Q: How can a minibinder cover a greasy patch while accommodating the acidic side chains around it? That is the problem posed by this site on a response regulator from unclassified Variovorax.

Target: MNRATFVVEDIQVIRDELMPSMVELANARLVGFADNEADAVDWFHDHANVWDDAVIDLFYPHGTGLGVLAALVGRSFDQRAIVLTNYCTESMRARCSALGADAIFDKSTQLDGFFAYLRRTVR

Starting binder: MAFRFSSASGGKALLAALFRFIREYEEASPEERERVREEAREMAREEPRFGRLVEAYFEQRRR

Structure prediction before any mutation:
Amino acid sequence: MNRATFVVEDIQVIRDELMPSMVELANARLVGFADNEADAVDWFHDHANVWDDAVIDLFYPHGTGLGVLAALVGRSFDQRAIVLTNYCTESMRARCSALGADAIFDKSTQLDGFFAYLRRTVR
Amino acid sequence: MAFRFSSASGGKALLAALFRFIREYEEASPEERERVREEAREMAREEPRFGRLVEAYFEQRRR
């Protein structure tokens, strides 16, 4: 069963390559995207039970991805908050984990792991 | 300059290369950014699809 997937990523060329790759390589069902924190938070507030995976970049220099993670606290057990970012320092991993992220992946070094995790249909 | 795409999926390899380029470019000093762009142009000669992604990235940054 294809997992309903929402993407938070502000760079269009990245969305245009990443989102089709998520469909092809991870069998994701794309339900939408947001290119900023406010629109992402609004979407999640309005669509509490229509998504299975949230794929979230951490926005620089505004740090807006952490705000999206915070908005997902209290989500259903079957909903995954997945961080995919180039700012995957040890400190950032700890911050994302403290905010309840289910996984964090470095875009430049862990892309295979990201697709493998996303492809899993059971937590 | 021996960068090669090694993924079984062509689309994933291009995305990985784009992510590495963006990381290097954004972390680079202004002087180093010219060199990072030159490396990207060398890669684009071997893989024109990569060159188009880099161009699209810069076009969006102008918006």

A: The structures and outcomes here are all computed, so every statement about binding is a prediction from a modeled interface, not a measurement. At the start, the binder's first helix lays L15 and F19 across a target surface that includes I14, L18 and L111, while its third helix meets target I11 and V13. Each mutant is made from the running best and compared with it.

Q: What do A16L and R23K do in the first helix?

A: The mutant ranks higher and becomes the running best. Where alanine only grazes target L111, leucine rests against both L111 and S108. K23 keeps arginine's salt bridge to target D106 but trades a hydrogen bond with S108 for one with the N86 backbone. Fuller packing may help, though neither edit is tested alone.

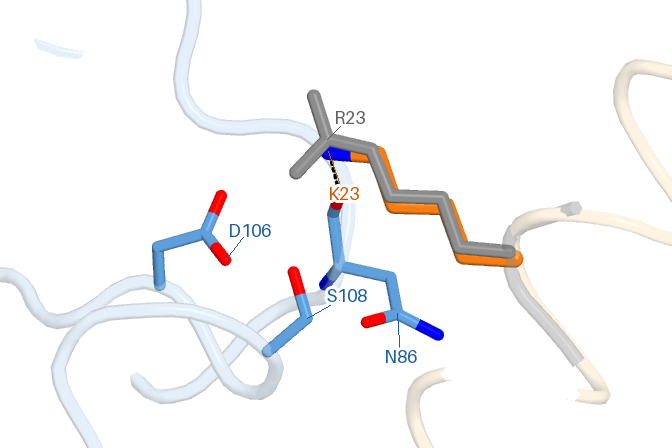
R23K beside target N86, D106 and S108, with the old side chain gray, the new one orange and target residues blue. Only one of the repeated predictions is pictured each time, with dashes for its possible hydrogen bonds; the text goes by what most predictions agree on, which may be fewer bonds.

Q: What about L15N, with Y57R in the third helix?

A: Predicted binding is far weaker. L15 normally sits against target E17, L18, L111 and F115, and Y57 against target I11. The mutant cannot be placed reliably, so the cost of putting polar groups on these greasy surfaces is an inference.

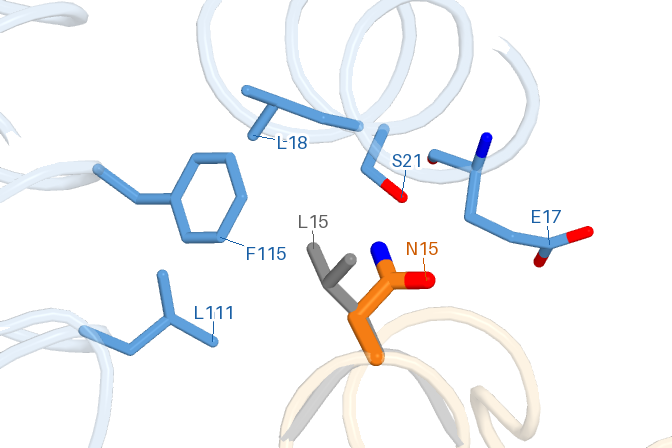
L15N laid onto the earlier design's pose, near target E17, L18, L111 and F115.

Q: And the hydrophobic swaps L18M and F19W?

A: They rank far lower. Methionine loosens leucine's contact with target V13 and I14. Tryptophan newly reaches target L84 but lacks F19's backbone hydrogen bond to target N86, and binder L15 loses target L111 and F115. The larger ring may push the helix out of place.

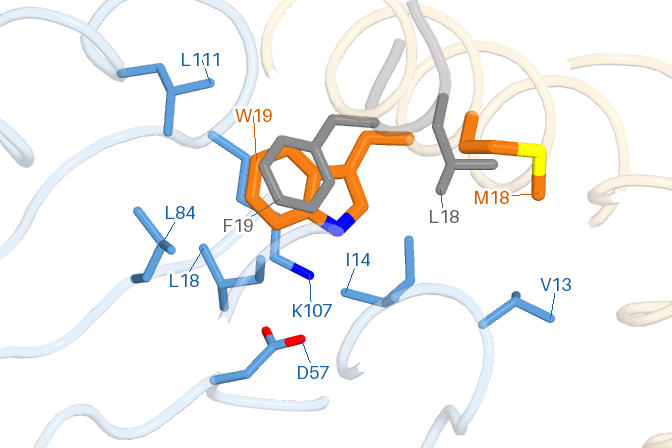
F19W and L18M with target V13, I14, L84, K107 and L111.

Q: Suppose L15F comes with K23R, restoring the arginine?

A: That mutant comes out far behind in the prediction, with no dependable bound structure. Arginine fits at this position in the starting design, so suspicion falls mainly on phenylalanine, which may be too bulky for the space by target L18, L111 and F115.

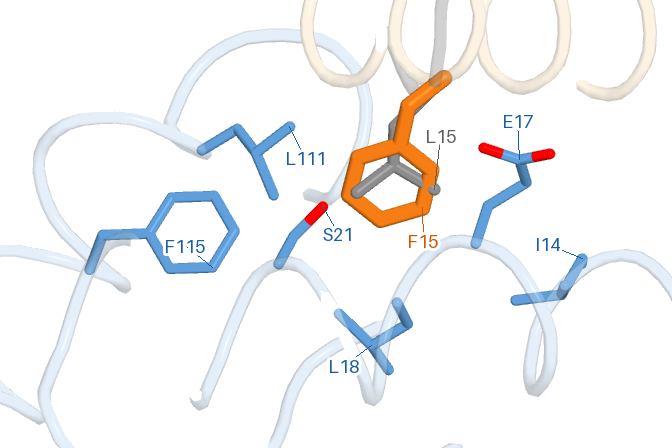
L15F among target E17, L18, L111 and F115.

Q: How does L15F fare alongside L18F?

A: The pair is predicted to weaken binding greatly. The two leucines cover a stretch of target from V13 and I14 across to F115. Rigid rings might crowd it, but the mutant's placement is too uncertain to show that.

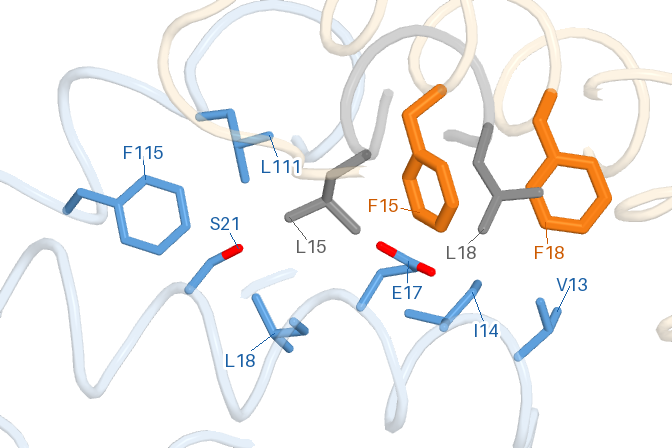
L15F and L18F facing target V13, I14, L18, L111 and F115.

Q: What happens with A8P and Q60E?

A: Predicted binding is stronger, and both edits carry forward. Proline, at the start of the first helix, brushes target E24, where alanine has no lasting contact. E60 keeps glutamine's hydrogen bond to the target's Q12 backbone, adds one to the V13 backbone and lies against I11. A carboxylate suits the exposed amide groups where a target helix begins, although proline could also contribute by steadying the binder.

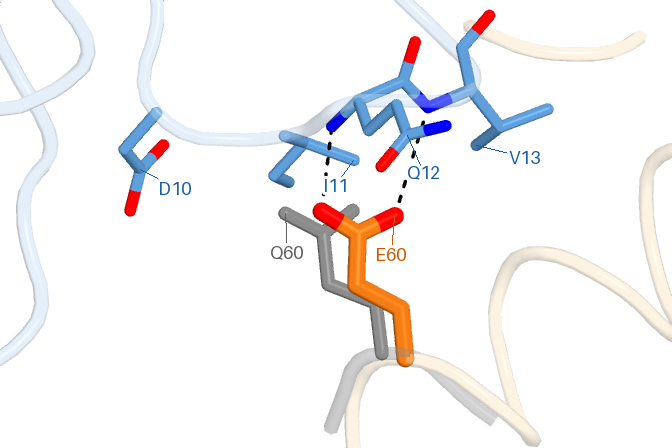
Q60E next to target D10, I11, Q12 and V13.

Q: Where do L15H and L16E land?

A: They rank much lower, and no trustworthy pose emerges. Both leucines touch target L111, so polar replacements probably sacrifice hydrophobic burial. Glutamate also brings negative charge toward an already acidic site.

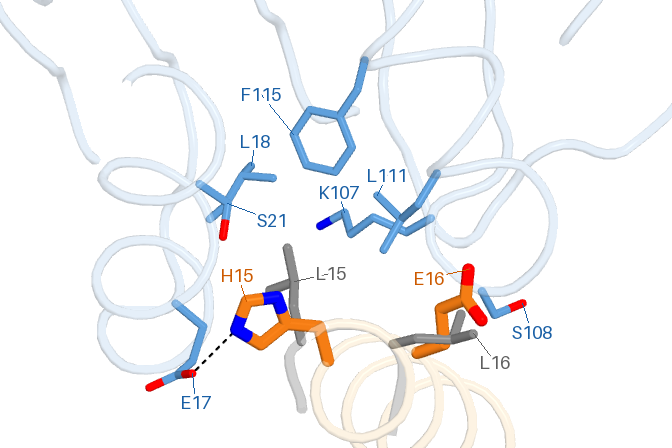
L15H and L16E near target L18, S108, L111 and F115.

Q: What of S7R, in a loop, together with E60Y?

A: They are predicted to diminish binding sharply. Neither residue at binder position 7 engages the target steadily. Tyrosine hydrogen-bonds to target D10 but gives up the Q12 and V13 backbone bonds, and binder L15 slips off target F115. Those backbone bonds look hard to replace.

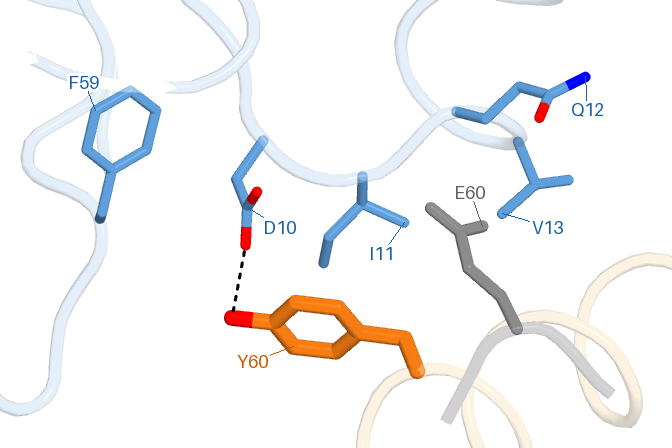
E60Y with target D10, I11, Q12 and V13.

Q: And L15M with I22K?

A: This mutant falls far behind in the prediction, and its contacts cannot be read with confidence. I22 ordinarily leans on target I14, an unwelcoming neighbor for a charge. Methionine stays greasy but may fit less well than branched leucine; either edit could be responsible.

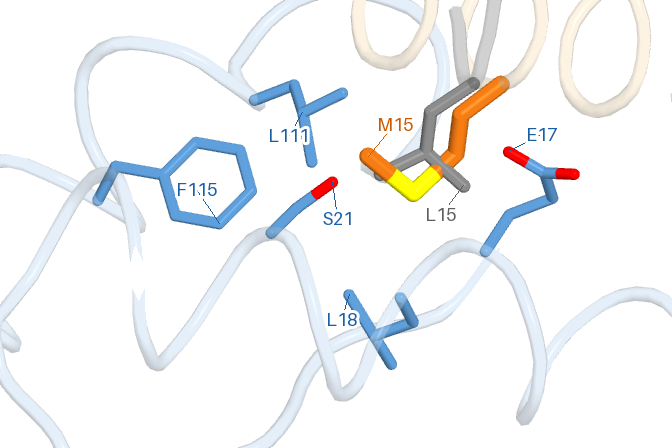
L15M amid target E17, L18, L111 and F115.

Q: What follows from E26V and Y57A?

A: Predicted binding is much weaker, again without a reliable pose. Valine cannot supply E26's hydrogen bond to target Y87, and alanine is probably too short to replace Y57 against target I11.

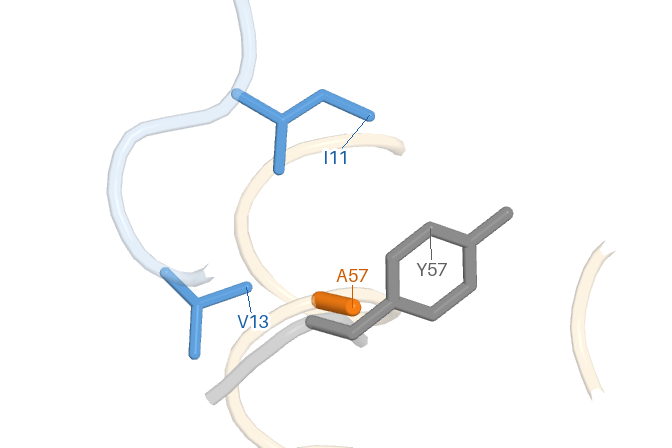
Y57A opposite target I11 and V13.

Q: How about F19I with L53N?

A: It ranks about level, so the running best stays. Isoleucine keeps target K107 and L111 and adds S108, but loses I14 and the N86 bond. Asparagine only skims target V13 and E17, which L53 covers. New packing elsewhere, including binder I22 on target I11, may offset the losses.

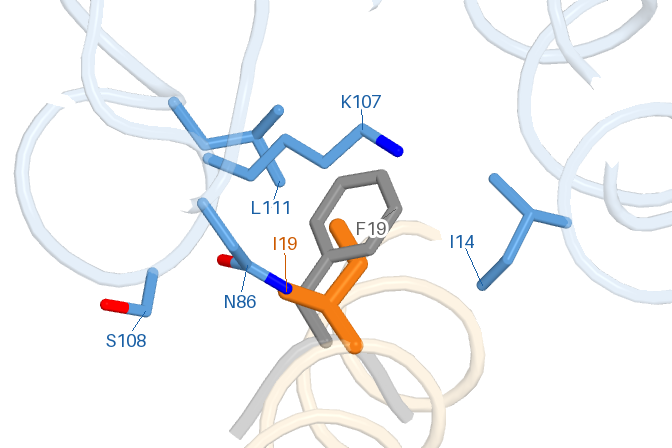
F19I with target I14, N86, K107, S108 and L111.

Q: What do G11R, E26Q and E27M do together?

A: They are predicted to boost binding, making this the running best. Glycine scarcely reaches target S21, whereas arginine lies along it and forms salt bridges with target E17 and E24. Q26 retains the hydrogen bond to target Y87, and M27 adds packing on that ring, although binder K23 loses its bridge to target D106. All three edits make the binder less negative or more positive, which plausibly suits this acidic site.

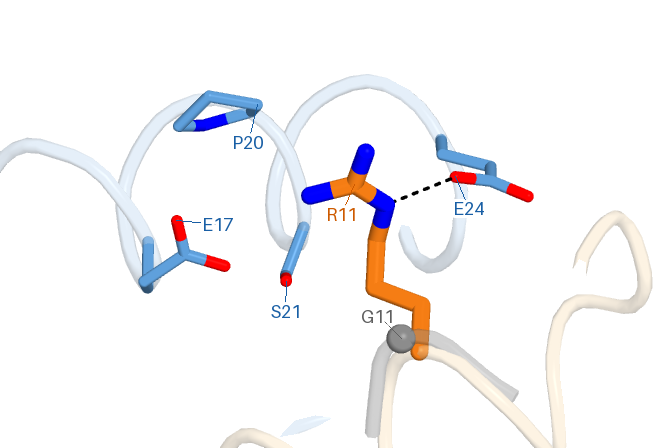
G11R alongside target E17, S21 and E24.

Q: What if F19I is paired with the loop edit F3L?

A: Predicted binding is essentially unchanged, and neither edit is kept. Binder position 3 has no stable contact either way. I19 again exchanges target I14 and N86 for S108, while binder K23 regains target D106. An aromatic ring at 19 appears dispensable.

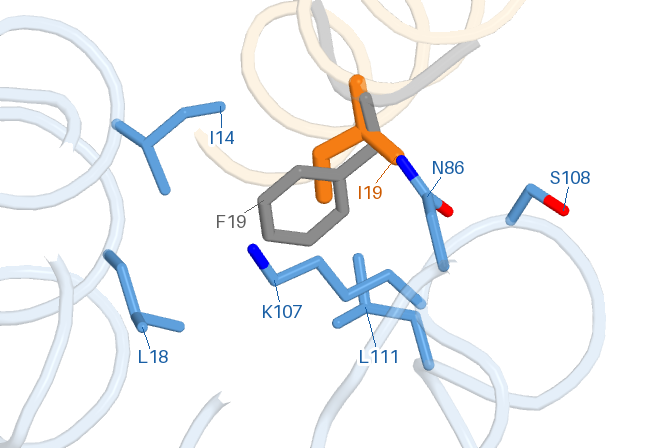
F19I near target I14, L18, K107, S108 and L111.

Q: And L16K with L18M?

A: The mutant ranks lower. Lysine still touches target L111 and gains a salt bridge to D112, but leaves S108. Methionine keeps target I14 while losing V13 and E17, and binder L15 loses target F115. The added charge pairing apparently does not repay the lost packing.

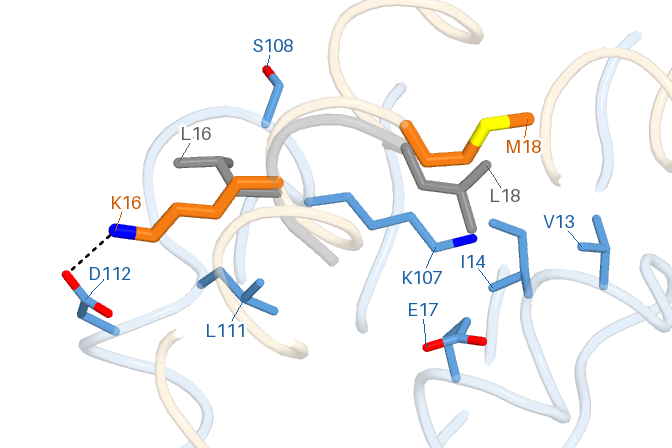
L16K and L18M with target V13, I14, E17, S108, L111 and D112.

Q: What comes of P8E, L18F and L53E?

A: They come out far behind in the prediction. E8 loses proline's faint touch on target E24, and F18 keeps leucine's target partners V13, I14 and E17. E53 leaves target V13 and puts a negative charge close to E17. Repulsion is a likely contributor, though it is not isolated.

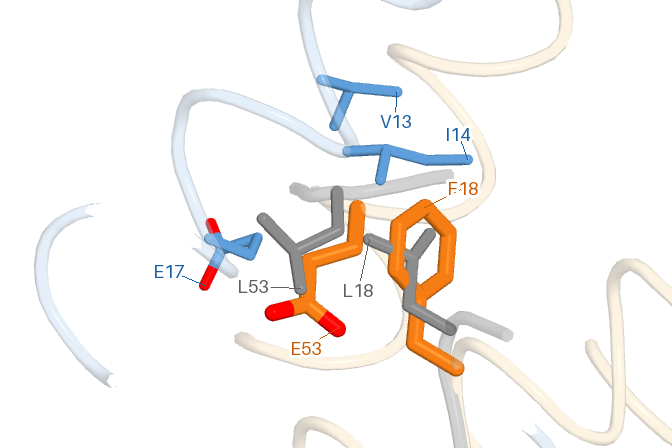
L18F and L53E beside target V13, I14 and E17.

Q: How do L16A, F19L and E60F compare?

A: Predicted binding is weaker. Alanine hardly reaches target L111, which L16 covers. L19 preserves phenylalanine's packing partners but not the bond to target N86. F60 rests on target D10 and I11 without glutamate's backbone bonds. Any of these losses could matter.

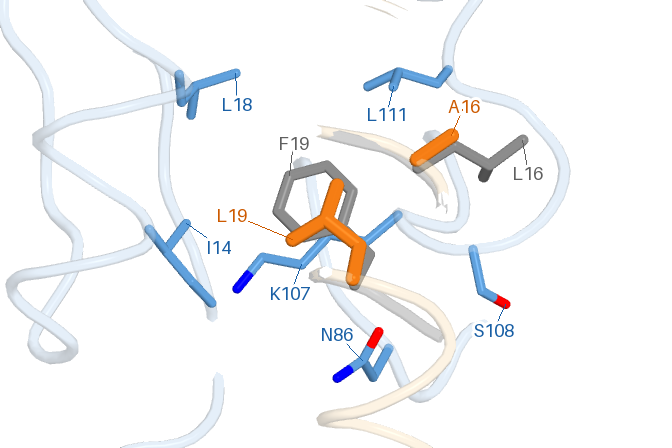
F19L and L16A near target I14, N86, K107, S108 and L111.

Q: Which design is best overall?

A: The one carrying A8P, G11R, A16L, R23K, E26Q, E27M and Q60E. It ranks far higher than the start, and its interface is predicted with confidence.

Final binder: MAFRFSSPSGRKALLLALFRFIKEYQMASPEERERVREEAREMAREEPRFGRLVEAYFEERRR

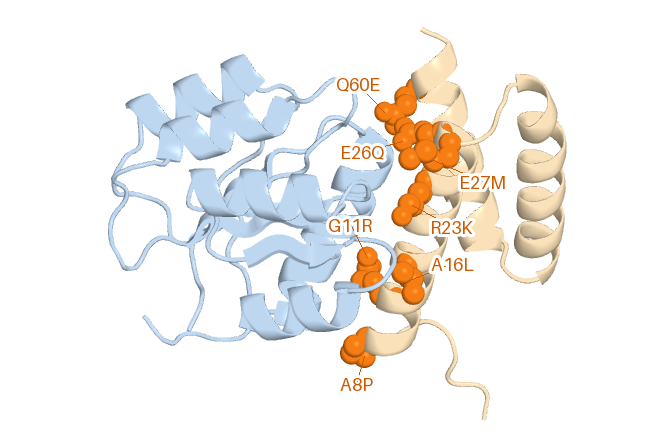
The whole final complex, with the target pale blue, the binder pale orange and side chains that differ from the start as orange spheres.

Q: So what does this target want from a binder?

A: The predictions favor a closely fitted hydrophobic center, though grouped edits leave individual roles inferred. That means leucines at binder positions 15, 16 and 18, phenylalanine or isoleucine at 19, and I22, L53 and Y57 over the target's I11, V13 and I14 patch.

Around that center, they favor complementary partners: binder R11 for target E17 and E24, binder K12 for target D112, binder Q26 and M27 for target Y87, and binder E60 for the target backbone at Q12 and V13.

They argue against replacing L15, since every mutant that does so ranks far lower. They also disfavor designs with charges at binder positions 16 or 22, methionine or phenylalanine at 18, tryptophan at 19, an aromatic ring at 60, or an acid at 53 facing target E17.